Tuning a two-helix minibinder against a Chryseobacterium DUF3108 protein

The target is a DUF3108 domain-containing protein from Chryseobacterium, possibly one domain of it. Its site combines strands bearing exposed tryptophans and charged side chains with glycine-rich loops and a helical stretch.

Target sequence: MKIYLAFLLTIFSQVVFAQINDGNIRLKTLQKSNIGKNYVYGKWNGKGGMETHLTYLGNVKTKKGKTYKIMTSVWLWGLSRRATNKILIFNNLNQYIGEYSVTMISDLPKKLKNGILIFENKNNDCDQKVSSKINFKNGIPKEFFRECKKGSGGIYEFYSF

Starting binder: MTEEERRAAVREKWAELDALQRLYKQFGDQLNQDPGNEELQRIVEILNAEQERIQGEIEALEQ

Predicted complex (target, then binder):
Amino acid sequence: MKIYLAFLLTIFSQVVFAQINDGNIRLKTLQKSNIGKNYVYGKWNGKGGMETHLTYLGNVKTKKGKTYKIMTSVWLWGLSRRATNKILIFNNLNQYIGEYSVTMISDLPKKLKNGILIFENKNNDCDQKVSSKINFKNGIPKEFFRECKKGSGGIYEFYSF
Amino acid sequence: MTEEERRAAVREKWAELDALQRLYKQFGDQLNQDPGNEELQRIVEILNAEQERIQGEIEALEQ
């Protein structure tokens, strides 16, 4: 705790600027409102250049009347072009409210239909006959299980940073 | 380690990773605009290494 305190204080001050930059491309993508369209921002180059893929999946109107917008994000960064993948959740005013982290690009949900977030197991090591459907009609799940093979998979937790 | 302890450790590491990734986005963008800057090169290399370390720790805990 104590050794990282000065480093964490430096991180906190810089996090504000980084969040603002991400906000611009996320808002732009939400405003285009083109469901399923993959938008690419930046170009990875291994020397600080970064590339972000954003795909708006649509919105959910919950049973209590709240509207949430769901977007996937693939961020390509680092010296070896690593991917950080997220499911981003926004309110009806396009304000970020939280996210789920996803380990592999191939594990990202493919579409949102009738308030159901749909995962497919194509192009990954999971059983292709298994799919996961996560219901958002009752609100944003604090966590959900995504099945990879029958009886096994991963738990995804909602974070709000 | 119990399952609750494991999940708590993973949550803490995701929060730490999120903070480092925000810094990487800022300093990486600065380096991309000033690629010969040796101070920025060093900062980005440190952030890259630390993020990879924490990512590996998460992967180990999730196995």

All structures and affinity shifts here come from computation, and none has been checked by measurement. Each mutant is compared with the parent, the best design so far. Residues belong to the binder unless marked as the target's.

What do Q30→A and L31→W do in helix 1?

Prediction: The pair is expected to enhance affinity. Position 30 has no lasting target contact either way. L31 rests on target K47, while tryptophan also reaches target G48, and W14 gains target F161. A broad ring plausibly covers the loop better, though neither change is tested alone. This mutant becomes the parent.

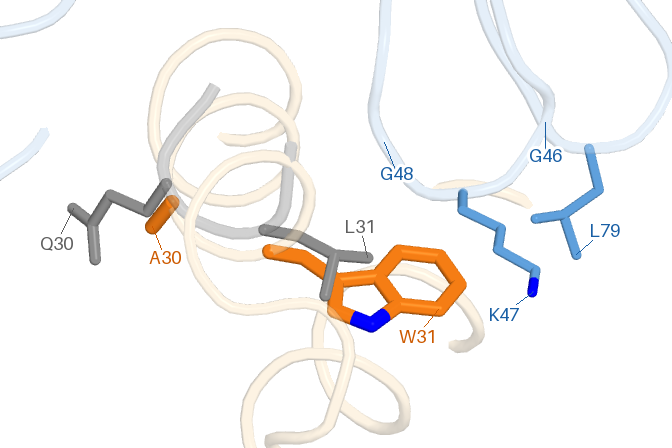
L31→W and Q30→A, with old side chains gray, new ones orange, and target G46, K47, G48 and L79 blue. These views use one predicted model apiece and draw its polar contacts as dashes; the discussion ignores those that don't recur across predictions.

How do Q21→Y in helix 1 and N48→Y in helix 2 fare?

Prediction: Affinity is expected to fall sharply, and no reliable pose emerges. In the parent, Q21 lies against target W75 and hydrogen-bonds to target K86, while N48 bonds to the backbone of target L79. Either spot may lack room for tyrosine.

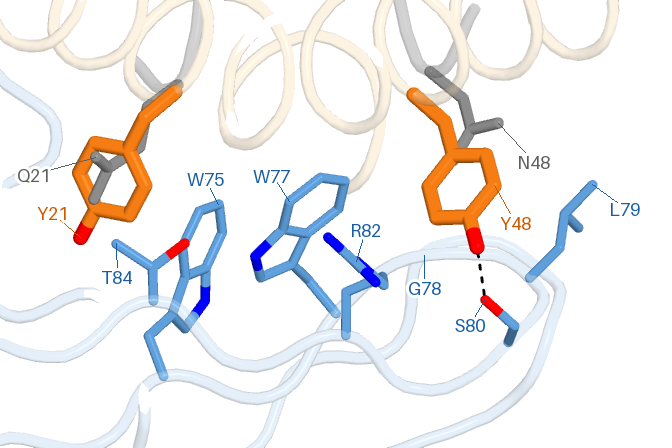
N48→Y and Q21→Y near target W75, W77, L79 and T84.

What follows from R22→Q and N32→I in helix 1?

Prediction: They are expected to reduce affinity greatly. Position 22 leaves target Q19. Isoleucine stays against target G48 and G49 but cannot make asparagine's hydrogen bond to target N45. Its branched, nonpolar shape may suit this loop poorly, although the contacts do not fully explain so large a drop.

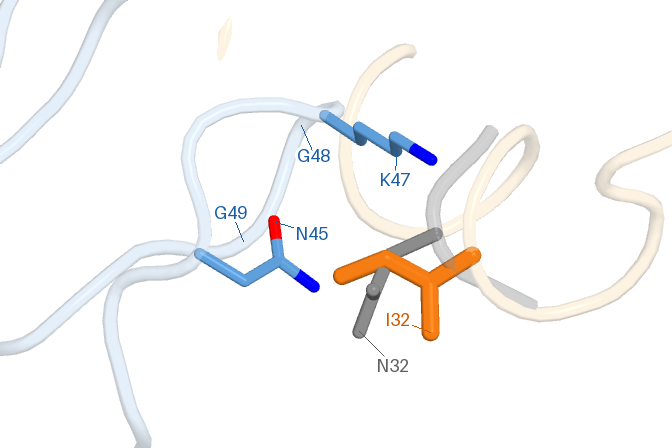
N32→I beside target N45, K47, G48 and G49.

What about R22→D in helix 1 with Q51→M in helix 2?

Prediction: Enhanced affinity is expected. Position 22 gives up target Q19. Q51 touches only target W77, whereas methionine spans target W75 and W77, and D18 gains a salt bridge to target K86. A flexible, nonpolar chain suits aromatic faces, which may outweigh contacts lost around target Y159 and F161. Both changes are carried forward, their separate contributions unknown.

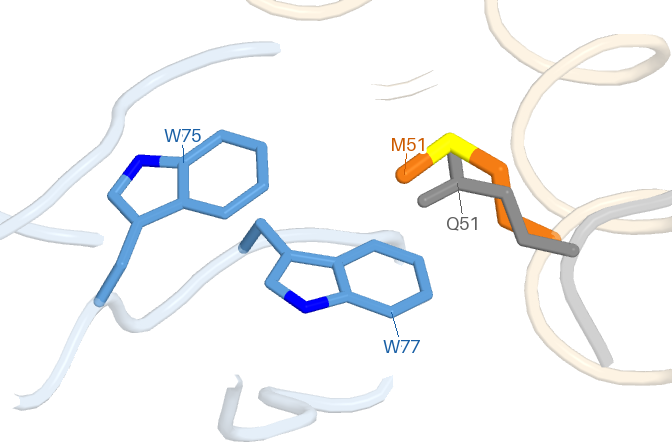
Q51→M beside target W75 and W77.

How does helix 2 respond to E52→R and E59→D?

Prediction: The mutant is expected to lose much affinity, and its placement is uncertain. The parent's E52 lies on target W77, hydrogen-bonds to target S80 and pairs with target R82, while E59 touches target T103. Arginine at 52 would face another positive charge, a likely source of trouble.

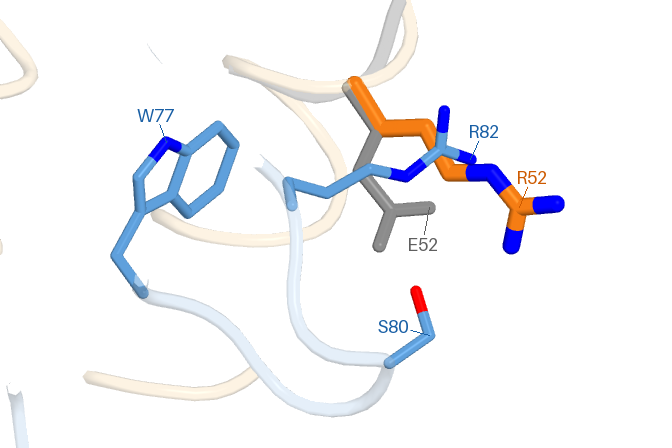
E52→R, laid onto the parent's pose, with target W77, S80 and R82.

What happens with W14→R and D29→P in helix 1?

Prediction: Affinity is expected to stay about level, so the parent stands. Arginine keeps tryptophan's contact with target S101, perhaps through its long hydrocarbon stem. Position 29 trades target I20 for target M50.

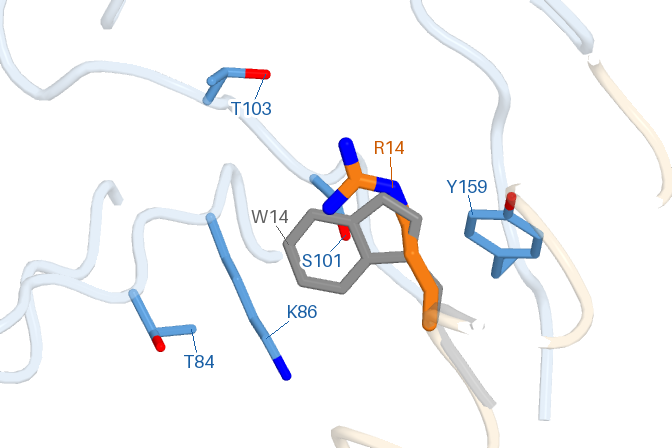
W14→R near target T84, K86, S101 and Y159.

And D29→Q with N48→D?

Prediction: No clear shift in affinity is expected. Position 29 leaves target I20 and only grazes target G48 and M50. Aspartate, similar in size to asparagine, retains the backbone hydrogen bond to target L79 and adds contact with target G78. Neither change is kept.

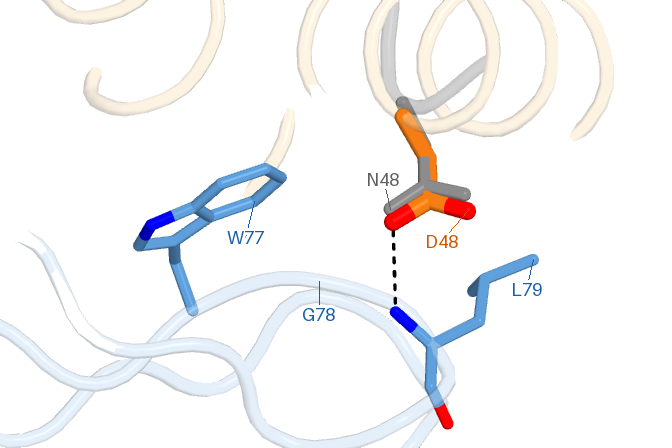
N48→D beside target W77, G78 and L79.

What comes of A30→F in helix 1 and L47→G in helix 2?

Prediction: A large reduction in affinity is expected. Neither position holds a steady target contact before or after, yet the binder shifts and Y24 loses target W77 and G78. The effect is probably indirect: glycine destabilizes helices, and removing leucine may loosen the binder's own core.

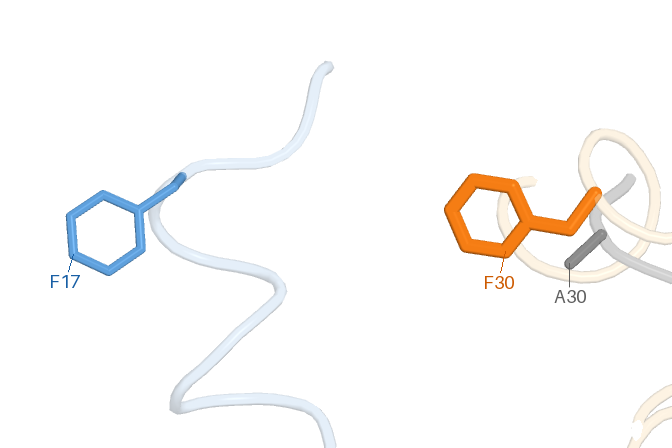
A30→F with target F17.

How do D18→E and Y24→E in helix 1 compare with the parent?

Prediction: They are expected to reduce affinity severely, leaving no trustworthy pose. D18 pairs with target K86 close to target E99. Y24 nestles among target M50, W75, W77 and G78, hydrogen-bonding to the glycine's backbone. A charge in this largely nonpolar patch is probably costly, though lengthening residue 18 could also matter.

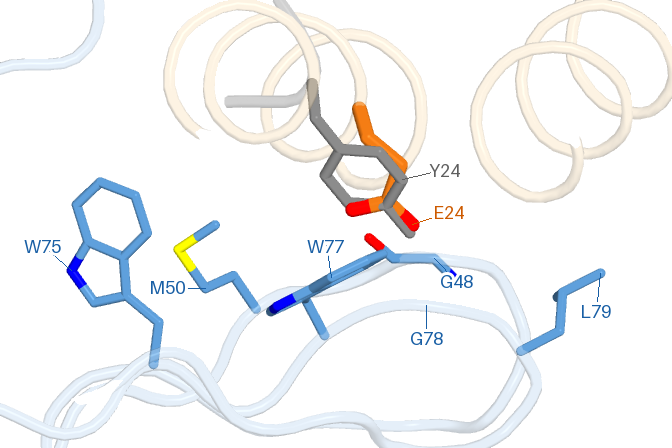
Y24→E among target M50, W75, W77 and G78.

What if the changes are Y24→M and Q26→E?

Prediction: This pair is expected to reduce affinity. Methionine keeps target W75 and W77 but loses target M50, G78 and the backbone hydrogen bond. Position 26 moves from target Q19 to target V15. Nonpolar character alone seems an incomplete substitute for tyrosine's ring and hydroxyl.

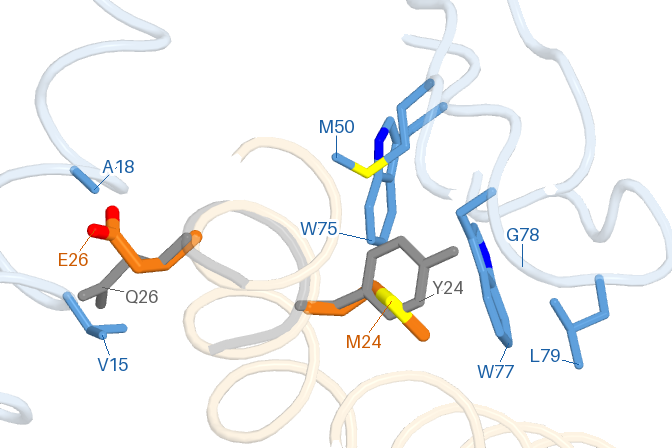
Y24→M and Q26→E near target V15, M50, W75, W77 and G78.

Where do Q21→S and E59→R lead?

Prediction: Together they are expected to enhance affinity. Serine stays against target W75 but gives up glutamine's hydrogen bond to target T84. Arginine extends position 59 from target T103 to M104, despite the nearby positive charge of target R82. W14 gains target V102 and Q55 gains target W77, so a smaller residue 21 may let the helices settle better. The credit cannot be divided, and both changes enter the parent.

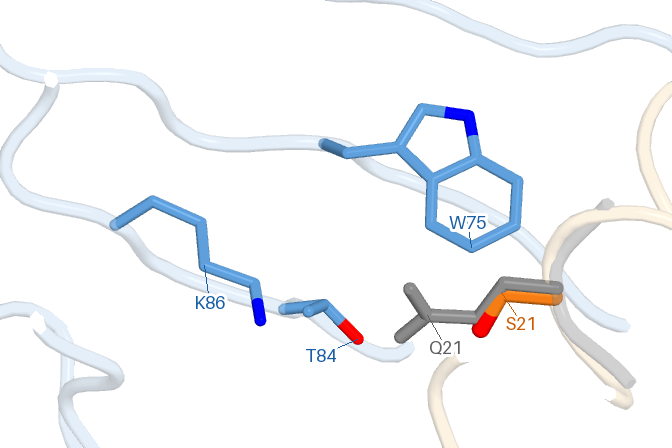
Q21→S beside target W75, T84 and K86.

What is the effect of E39→V and I54→V in helix 2?

Prediction: Affinity is expected to remain much the same. Neither position engages the target with either side chain, which may explain the indifference, although Q55 slips off target W77. The parent stays.

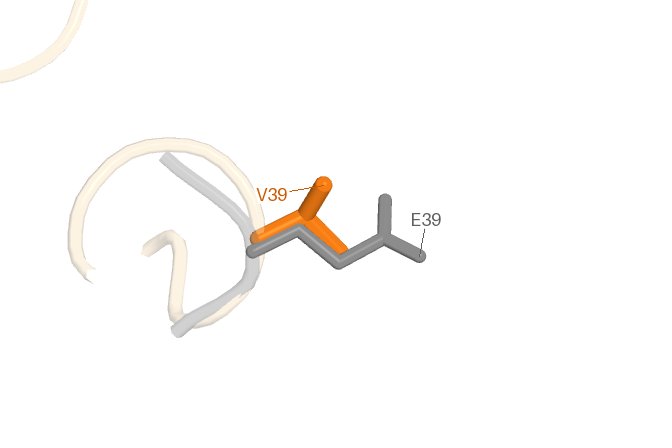
E39→V, with no target residue near enough to draw.

How about D29→F with E62→V near the end of helix 2?

Prediction: The expected affinity is about that of the parent, which is retained. Phenylalanine reaches target I20, where aspartate only skims target G48 and M50. Valine gives up glutamate's hydrogen bond to target T103. These effects may cancel, or both may be minor.

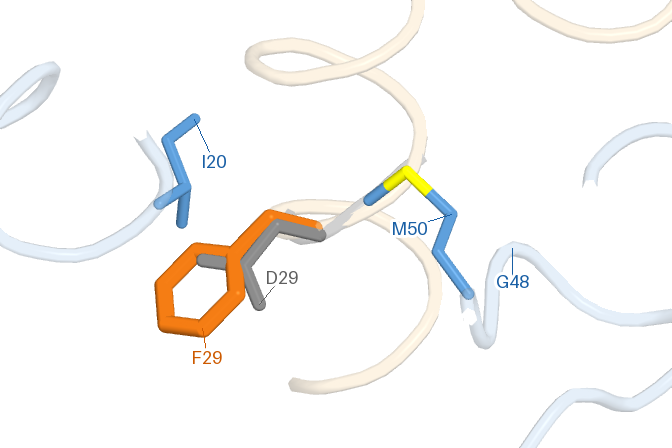
D29→F near target I20, G48 and M50.

What do N32→S and R59→Q bring?

Prediction: They are expected to leave affinity essentially unchanged and are not adopted. Serine retains target G48 but loses target G49 and the bond to target N45, so that bond appears dispensable. Glutamine keeps target T103, dropping both target M104 and the like-charge encounter with target R82.

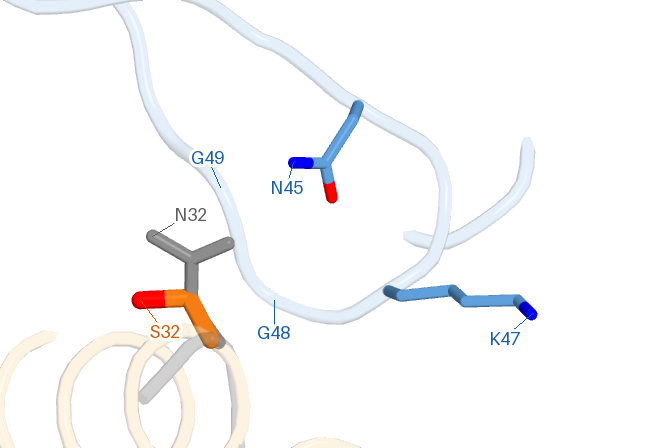
N32→S beside target N45, K47, G48 and G49.

How does the binder take D22→T and E52→M?

Prediction: Little difference in affinity is expected, and the parent remains. Threonine firms up a faint contact with target V15. Methionine still rests on target R82, without the salt bridge or the contacts to target W77 and S80. A neutral residue thus seems acceptable at 52, consistent with charge repulsion in the arginine mutant.

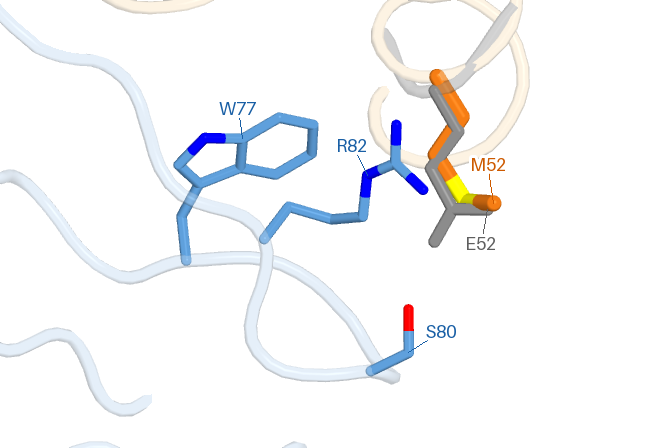
E52→M beside target W77, S80 and R82.

What results from E3→M and D29→P in helix 1?

Prediction: Affinity is expected to hold roughly steady. Position 3 loses a marginal touch on target I155, and proline again meets target M50. Both positions seem peripheral, and neither change is kept.

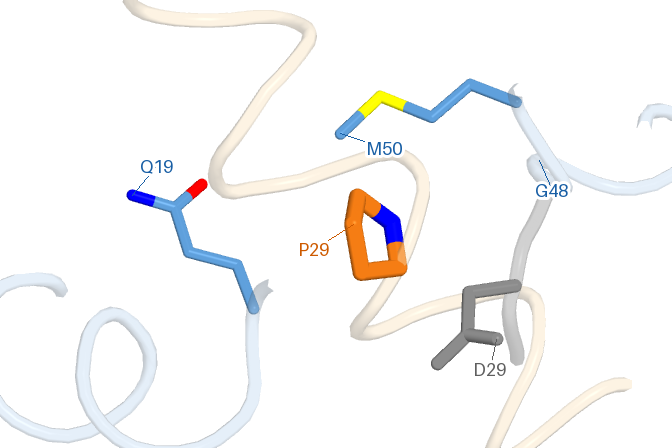
D29→P near target Q19, G48 and M50.

What about S21→N and K25→D in helix 1?

Prediction: This mutant is expected to reduce affinity substantially. K25 forms a salt bridge with target D22 and lies along target M50 and W75. Aspartate, short and negative, only brushes target Q19 and W75. Asparagine at 21 trades target W75 for a bond to target T84, and the binder shifts. Losing lysine's charge and reach is the likelier cause.

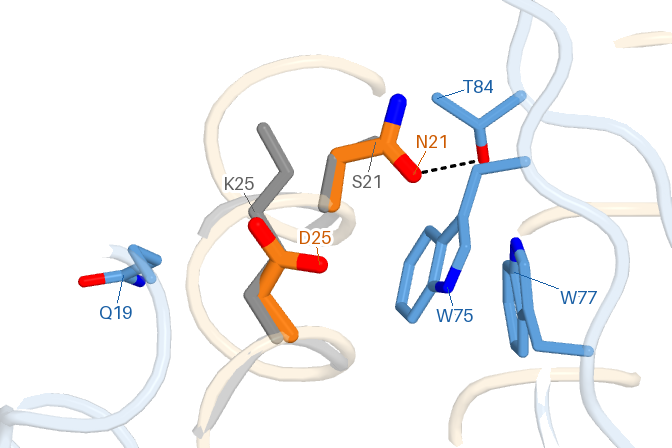
K25→D and S21→N, with the old binder laid onto the new pose, near target Q19, W75, W77 and T84.

How do G28→P and N32→H in helix 1 fare?

Prediction: Reduced affinity is expected. G28 lightly touches the target's K47 to M50 stretch, whereas proline presses on target M50. Histidine loses asparagine's contacts with target N45, G48 and G49. Proline may distort the helix, or histidine may be too large for the loop.

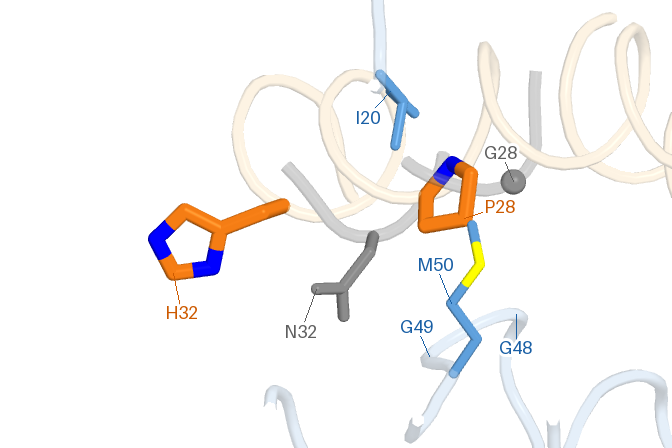
G28→P and N32→H near target I20, G48, G49 and M50.

The best design overall is the Q21→S, E59→R mutant, which also carries R22→D, Q30→A, L31→W and Q51→M. It is expected to bind far more strongly than the start, with a confidently modelled interface.

Final binder: MTEEERRAAVREKWAELDALSDLYKQFGDAWNQDPGNEELQRIVEILNAEMERIQGEIRALEQ

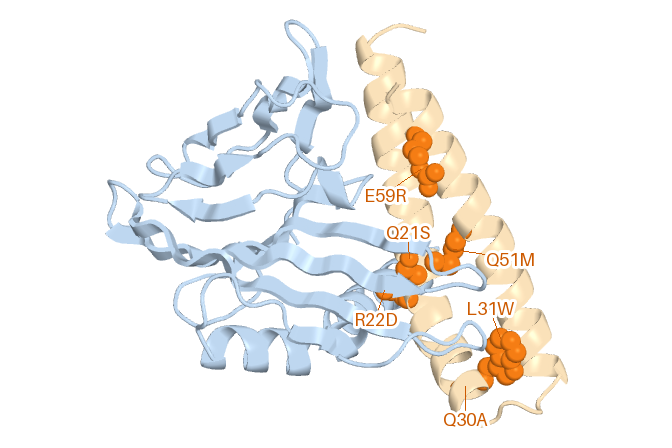
The final complex, with the target pale blue, the binder pale orange and side chains differing from the start as orange spheres.

The predictions favor covering target W75 and W77 with tyrosine at 24, methionine at 51 and lysine at 25, the lysine also pairing with target D22. Around this center they favor small serine at 21, broad tryptophan at 31, compact polar residues at 32 and 48, and an acidic or neutral residue at 52. D18 pairs with target K86, and R7 and R11 meet the acidic patch of target E143 and E157, though these arginines are never varied. Positions 14, 29 and 59 appear more permissive.

Because changes come in pairs, the warnings are inferences. The predictions disfavor acids at 24 and 25, a positive charge at 52, bulky residues at 21, 32 and 48, and helix-disrupting changes such as proline at 28 or glycine at 47.